# Substitutions in a nanobody against an SCP2 sterol-binding domain

The nanobody covers a largely helical surface of an SCP2 sterol-binding domain-containing protein from Alphaproteobacteria, where aromatic and aliphatic side chains lie among charged and polar ones. All structures are computed, and every statement about binding rests on a prediction of the interface, not a measurement.

Target sequence: MLERLPDLVNGNAVLVRRGRHLSTTFLVEAGPRAWLVHVHEGRITSVEPGPFRMASWSFALRGTAEGWAKFWQPVPPPYYQDLFGLLRQGELRFEGDLLPLWANIVYVKGVMGALRGNRGEP

Starting binder: QVQLQESGGGLVQPGGSLTLSCAASGYFSGDQADGWFRQAPGKENEGVAAIMSFIGLRTYADSVKGRFTISRDNAKDTVYLRMNSLKPEDTAIYYCASDVFIRGIGLFTYYWGQGTQVTVSS

Co-folded model of the target and the binder:
């Protein structure tokens, strides 16, 4: 699923520019599933699905499978349109070094939202 | 409709202290993430500190940890940045920013202030 982020994000010049100051690795957890998302100057260089060995990341977006499933619907239900909405619903936690997340929150919201409206491609 | 106004900037000697304020006007629901960015001459914006009051978290850039403190007074709708042990490298325009839940719309909306100048020199 998230392995498609490089194609979905890197072709969006506006989104890449919004993240131009972010080079890091962050974790995405959706229930039992997890991915490492590697970012260099706003481009997604790779996405690595779990399980991991000796992995590290700067910050994590730890969500429920249900919360993420609602977020990724083409038209999300109320409160599920936005990462902070997921936090408000108790379906997501932020963890780790949150300043790069805060400083780049519009970019990170855009990256996670890029999977929305994906026409059935895995 | 929400407007953010910074104040408290000025000229201070190295090692001195300032407290910046960010006052909000307009409609607030109390669910928000607030923070500060700064822009030094000839440099890009960088994140300084953030407080995510709806989840009780604070975060700081490594360059300001131990010297700066972010806080929020909900009764006054005001975010503060207390800056101690100021260095010439802290010279910048400081901007507050908030990502605010707007009940009438049901979405988080991002707002920026106008900026306040902080100058640290002898």
């Amino acid at each position: 699923m998230l392995e498609r982020l490089p194609d979905l994000v890197n072709g969006n010049a506006v989104l890449v520019r919004r993240g131009r100051h972010l080079s890091t690795t962050f974790l995405v957890e959706a229930g039992p599933r997890a991915w490492l998302v590697h970012v260099h100057e706003g481009r997604i260089t790779s996405v690595e699905p779990g399980p991991f060995r000796m992995a590290s990341w700067s910050f994590a977006l730890r969500g429920t499978a249900e919360g993420w499933a609602k977020f990724w619907q083409p038209v999300p239900p109320p409160y599920y349109q936005d990462l902070f909405g997921l936090l408000r619903q108790g379906e997501l936690r932020f963890e780790g070094d949150l300043l790069p997340l805060w400083a780049n929150i519009v970019y990170v919201k855009g990256v996670m939202g890029a999977l929305r409206g994906n026409r059935g491609e895995p | 409709q929400v407007q953010l106004q910074e104040s408290g900037g000025g000229l201070v000697q190295p090692g001195g202290s300032l407290t910046l304020s960010c006052a909000a006007s307009g409609y607030f629901s109390g669910d928000q993430a607030d923070g500060w960015f700064r822009q030094a001459p000839g440099k890009e914006n960088e994140g300084v500190a953030a407080i995510m009051s709806f989840i009780g978290l604070r975060t700081y850039a490594d360059s300001v940890k131990g010297r700066f403190t972010i806080s929020r007074d909900n009764a006054k709708d005001t975010v503060y940045l207390r800056m101690n042990s100021l260095k010439p490298e802290d010279t910048a325009i400081y901007y507050c920013a908030s990502d605010v839940f707007i009940r009438g719309i049901g979405l988080f909306t991002y707002y920026w202030g106008q900026g306040t100048q902080v100058t640290v020199s002898s």

Numbering is sequential along each chain and follows no antibody scheme. Each design derives from the parent, the best sequence so far.

## 1. Q32->E + I55->T + Y110->R

The modelled interface deteriorates sharply, leaving no reliable pose. In the parent, binder I55 in CDR2 packs against target L87, Y110 in CDR3 grazes target W102 and I105, and Q32 in CDR1 has no stable contact. Threonine may weaken the hydrophobic packing, but its effect is not isolated.

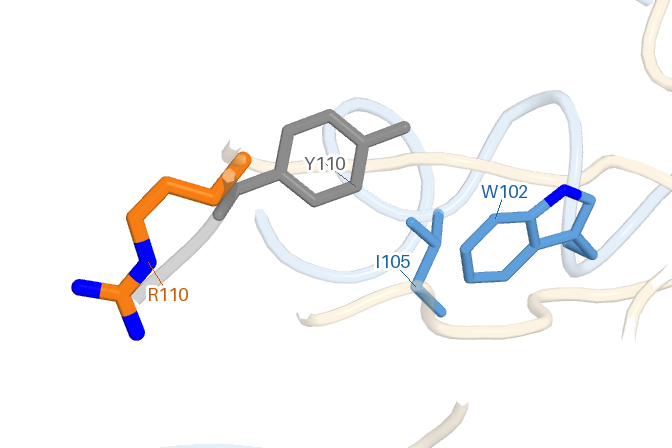
Y110->R overlaid on the parent's pose, with the old side chain gray, the new one orange, and target W102 and I105 blue. Each close-up shows one of several predicted models, with close polar atoms joined by dashes; only those that persist from model to model count as bonds in the text.

## 2. A33->P + F108->L

This pair is expected to reduce affinity greatly. Binder P33 keeps alanine's contacts with target F84 and W102. In CDR3, however, L108 loses the phenylalanine's packing against target D82, F84 and G85, and only brushes target R18 and V106. Either the missing ring or proline's constraint on CDR1 could be responsible.

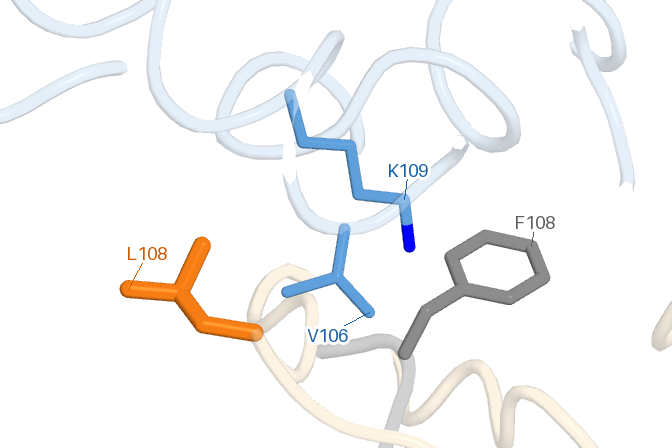
F108->L near target V106 and K109, with the parent overlaid on the new pose.

## 3. D31->E + A33->T + I55->T

By the model, this design is far less likely to bind, and its placement is uncertain. Parent D31 forms a salt bridge with target R88, while A33 sits against target F84 and W102. Glutamate preserves the charge, so crowding at position 33 or added polarity at 55 seems the likelier cause.

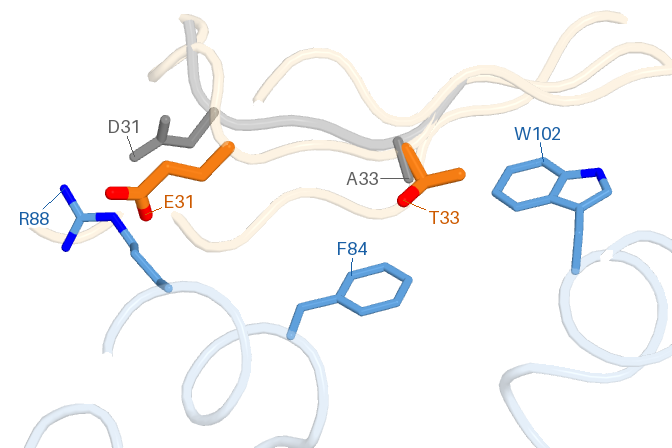
A33->T + D31->E on the parent's pose, near target F84, R88 and W102.

## 4. Q32->E + T109->R + Y110->R

The modelled interface improves, and this design becomes the parent. Where tyrosine made slight contact, binder R110 packs against target W102 and hydrogen-bonds to its backbone, as suits a long side chain with a polar tip. Binder D99 trades its salt bridge with target K109 for a hydrogen bond to W102. Binder positions 32 and 109 still have no stable contact. Design 1 shares two of these substitutions, so the difference lies in keeping I55, adding R109, or both.

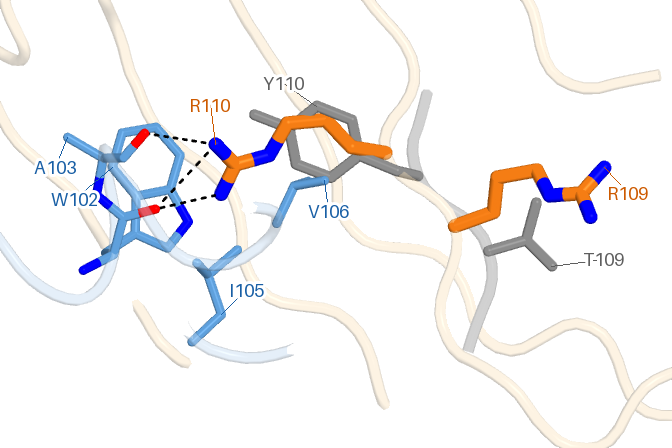
Y110->R + T109->R with target W102, A103, I105 and V106.

## 5. D99->E + F101->W + G106->K

These CDR3 substitutions are expected to reduce affinity. The longer E99 reaches target K109 for a salt bridge but loses the hydrogen bond to target W102, against which binder R110 also stops packing. Binder W101 retains contact with target Y79, and K106 remains peripheral. Engaging the target tryptophan may matter more than the charge pair.

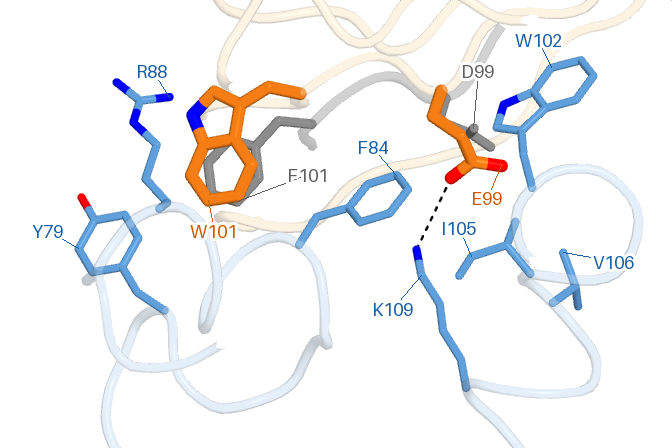
D99->E + F101->W with target residues including Y79, F84, W102 and K109.

## 6. G35->W + L57->W

Binding becomes much less likely by the model, which finds no dependable pose. Parent G35 lies at the edge of contact with target W102, and L57 rests on target L98. One or both sites probably lack room for tryptophan.

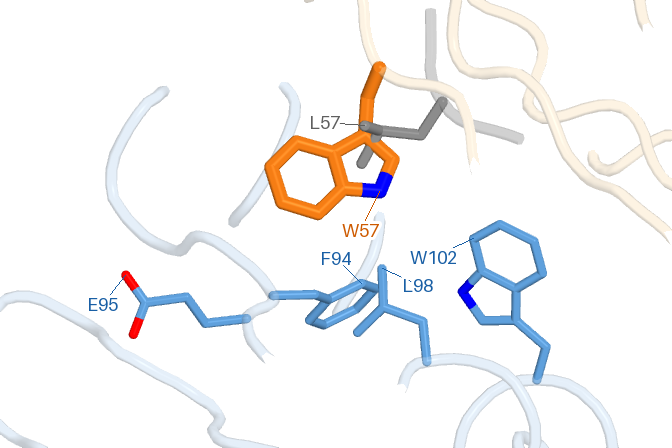
L57->W with target F94, E95, L98 and W102.

## 7. A33->Y + A50->L + F108->M

The modelled interface deteriorates severely, and the new contacts cannot be assigned. Parent A33 and A50 meet target F84 and W102, respectively, while F108 covers target D82 and F84. Enlarging the alanines may keep the target's rings from approaching closely, although the loss of the binder's own ring could contribute.

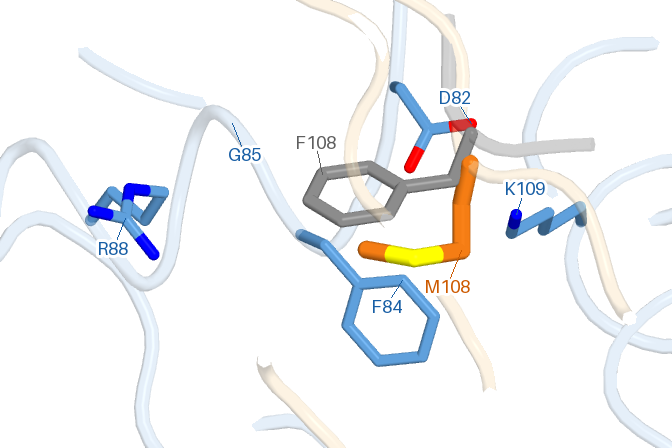
F108->M with target D82, F84, G85, R88 and K109.

## 8. F54->V + G106->D

This pair is expected to enhance affinity and is carried forward. The smaller V54 in CDR2 still packs against target F84 and L87, and D106, like glycine, only skims target Q81. Binder E32 gains contact with target F84, while L107 leaves target Q81. Less bulk may allow a closer fit, but neither substitution is tested alone.

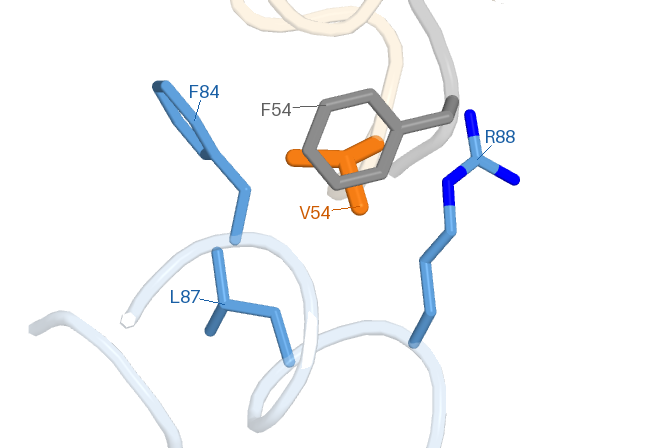
F54->V with target F84, L87 and R88.

## 9. G35->V + A50->I

A large reduction in affinity is predicted, with no credible pose. Both parent residues lie by target W102, G35 loosely and A50 closely. Together with designs 6 and 7, this suggests that branched or bulky side chains take up space the target's indole ring needs.

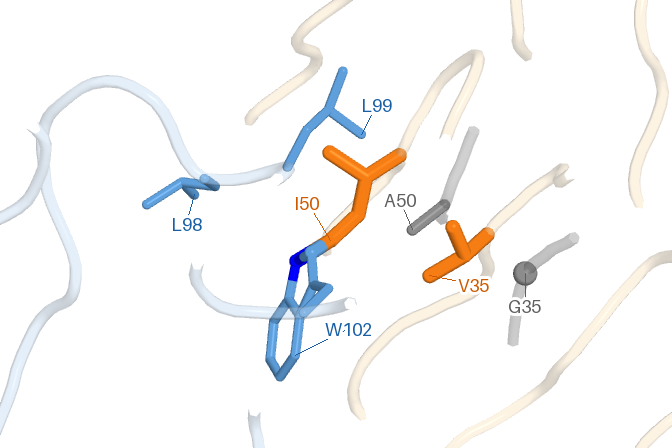
A50->I + G35->V with target L98, L99 and W102.

## 10. F101->Y + F108->L

The model rates this design less likely to bind. Binder L108 keeps target F84 but loses D82, and binder D99 no longer packs against F84. Position 101 makes only glancing contacts with either ring. Leucine may cover this patch less fully than a flat aromatic side chain.

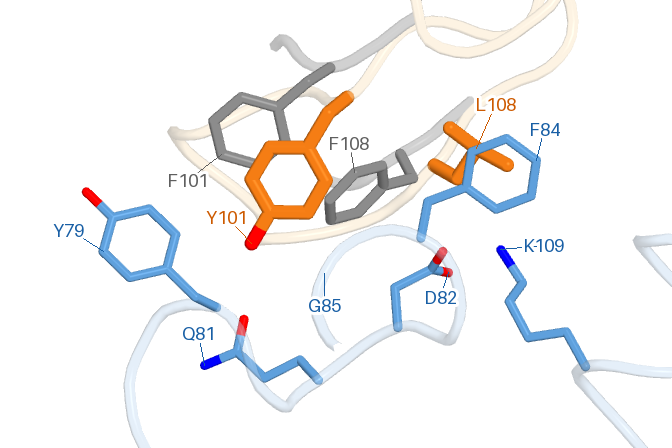
F108->L + F101->Y with target residues including Y79, D82 and F84.

## 11. R103->P + L107->E + F108->L

Expected affinity is essentially unchanged, and the parent stays. Binder P103 makes no lasting contact, E107 just reaches target K109, and L108 exchanges target D82 for I105 while keeping F84. Binder F101 now packs against target Q81 and D82, which may explain why leucine is tolerated here.

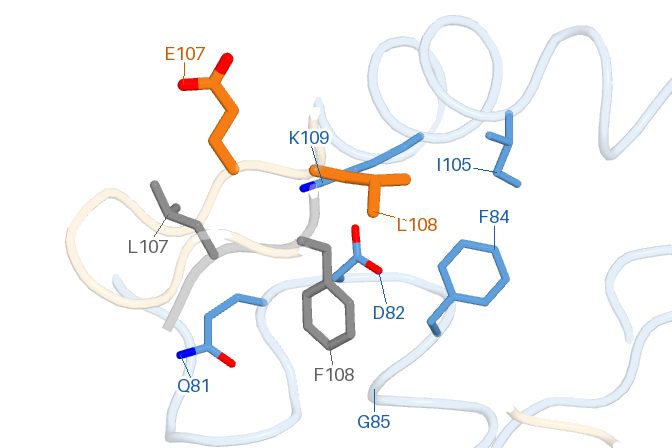
F108->L + L107->E with target residues including D82, F84, I105 and K109.

## 12. D34->M + M52->L + R110->K

The modelled interface deteriorates markedly. Binder K110 loses arginine's packing and its hydrogen bonds to the backbone of target W102 and A103, suggesting that charge alone cannot replace the guanidinium group. In CDR2, L52 keeps target L98 but loses F94, another possible cost. Binder position 34 stays marginal.

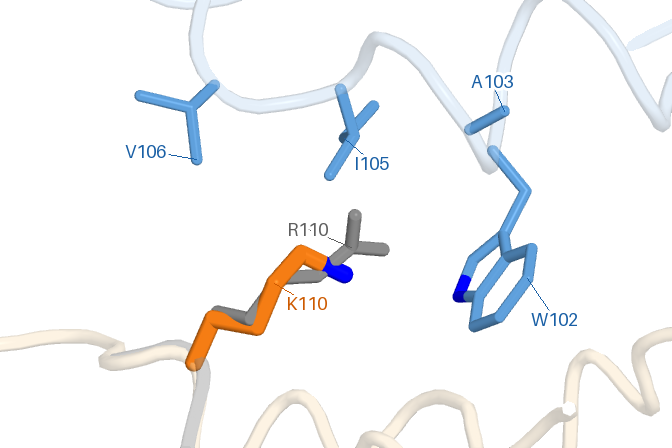
R110->K with target W102, A103, I105 and V106.

## 13. I55->G + F101->W + R110->V

This combination is far less likely to bind, by the model, and adopts a different pose. Binder G55 leaves target L87 and F94 for a backbone hydrogen bond to N12. Binder W101 meets target F84, and V110 moves from target W102 and A103 to Y79. Removing two anchors plausibly undermines the original orientation.

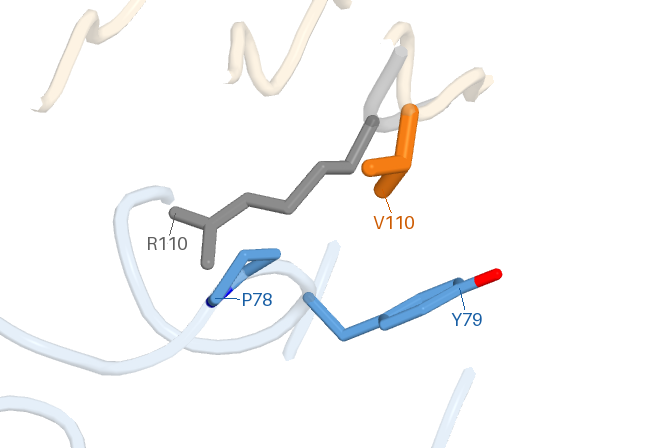
R110->V near target P78 and Y79, with the parent overlaid on the new pose.

## 14. G30->N + L57->S + R58->T

Enhanced affinity is expected, and this design becomes the parent. Binder positions 30 and 58 have no stable contact before or after, and S57, like leucine, only grazes target L98. These contacts do not explain the gain. It may be indirect, since the backbone of binder D31 now hydrogen-bonds to target R88 and F108 extends over target Q81 and G85.

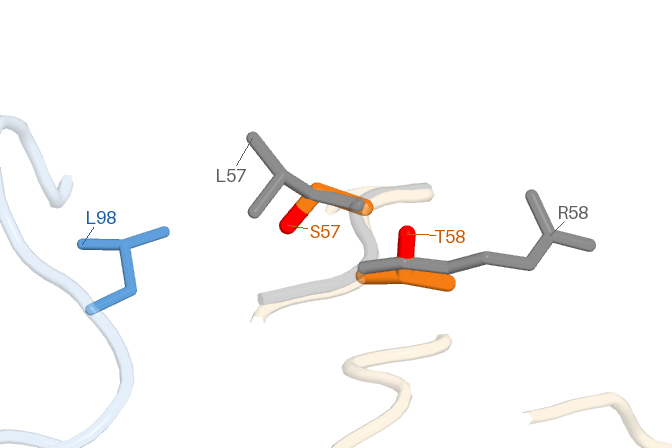
L57->S + R58->T with target L98.

## 15. E32->K + D34->Q

These CDR1 substitutions are expected to reduce affinity steeply, and no trustworthy pose emerges. Parent E32 packs against target F84 and forms a salt bridge with R88, whereas D34 hardly reaches target W102. Lysine probably turns attraction to the target arginine into repulsion, though losing D34 may also matter.

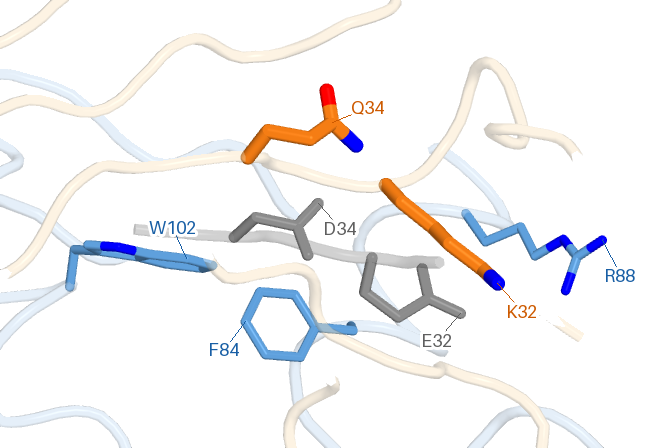
E32->K + D34->Q with target F84, R88 and W102.

## 16. D34->I + T59->I + D106->N

The modelled interface deteriorates. In CDR2, I59 adds packing against target W102 but, lacking a hydroxyl, loses the hydrogen bond to the backbone of target L99. Binder N106 packs against target Q81 and still hydrogen-bonds to it, I34 remains marginal, and D31 loses its bond to target R88. The extra packing apparently fails to offset the losses.

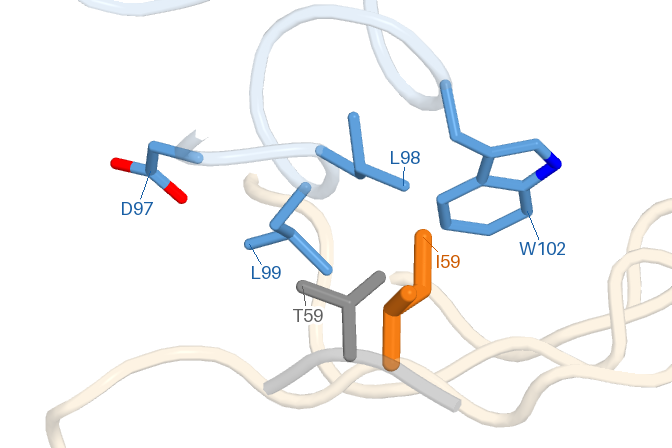
T59->I with target D97, L98, L99 and W102.

## 17. I55->F + A97->Y + R103->Q

The model finds binding far less likely and cannot place the nanobody reliably. Parent I55 fits against target L87 and F94, A97 lies against target W102, and R103 hydrogen-bonds to target Y79. The two new rings may overfill these sites, and the shorter glutamine may miss the hydrogen bond.

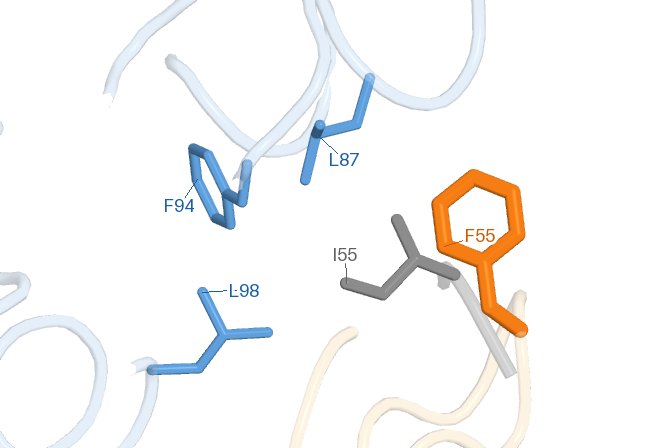
I55->F on the parent's pose, near target L87, F94 and L98.

## The final design and what the target favors

Design 14 is the best overall, with a confidently modelled interface and a far better predicted outcome than the start. It carries G30->N + Q32->E + F54->V + L57->S + R58->T + G106->D + T109->R + Y110->R.

Final binder: QVQLQESGGGLVQPGGSLTLSCAASGYFSNDEADGWFRQAPGKENEGVAAIMSVIGSTTYADSVKGRFTISRDNAKDTVYLRMNSLKPEDTAIYYCASDVFIRGIDLFRRYWGQGTQVTVSS

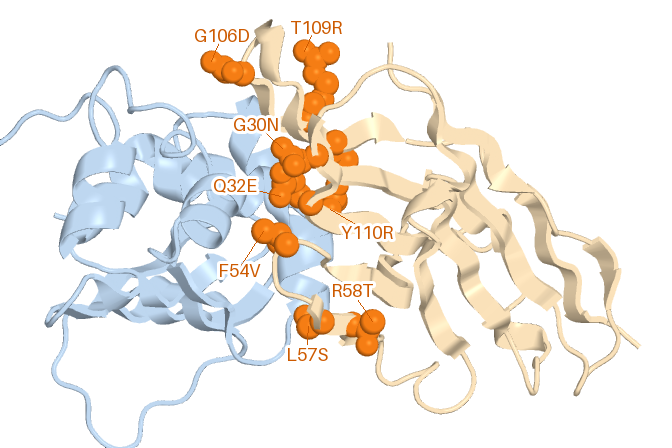
The final complex, with the target pale blue, the binder pale orange, and side chains that differ from the start as orange spheres.

The predictions favor a binder built around target F84 and W102, although individual preferences are inferred from grouped substitutions. Small binder residues at 33, 35, 50 and 97 leave room for these rings. Hydrophobic binder M52, V54 and I55 cover the patch at target L87, F94 and L98. Phenylalanine at binder 108 spans target Q81, D82, F84 and G85, with leucine tolerated in only one combination.

Around this core, the favored binder has E32 paired with target R88, D99 hydrogen-bonded to target W102, and T59 and R110 bonded to the target backbone. The predictions argue against enlarging the small residues, replacing I55, placing positive charge at position 32, or trading these hydrogen bonds for extra packing or charge alone.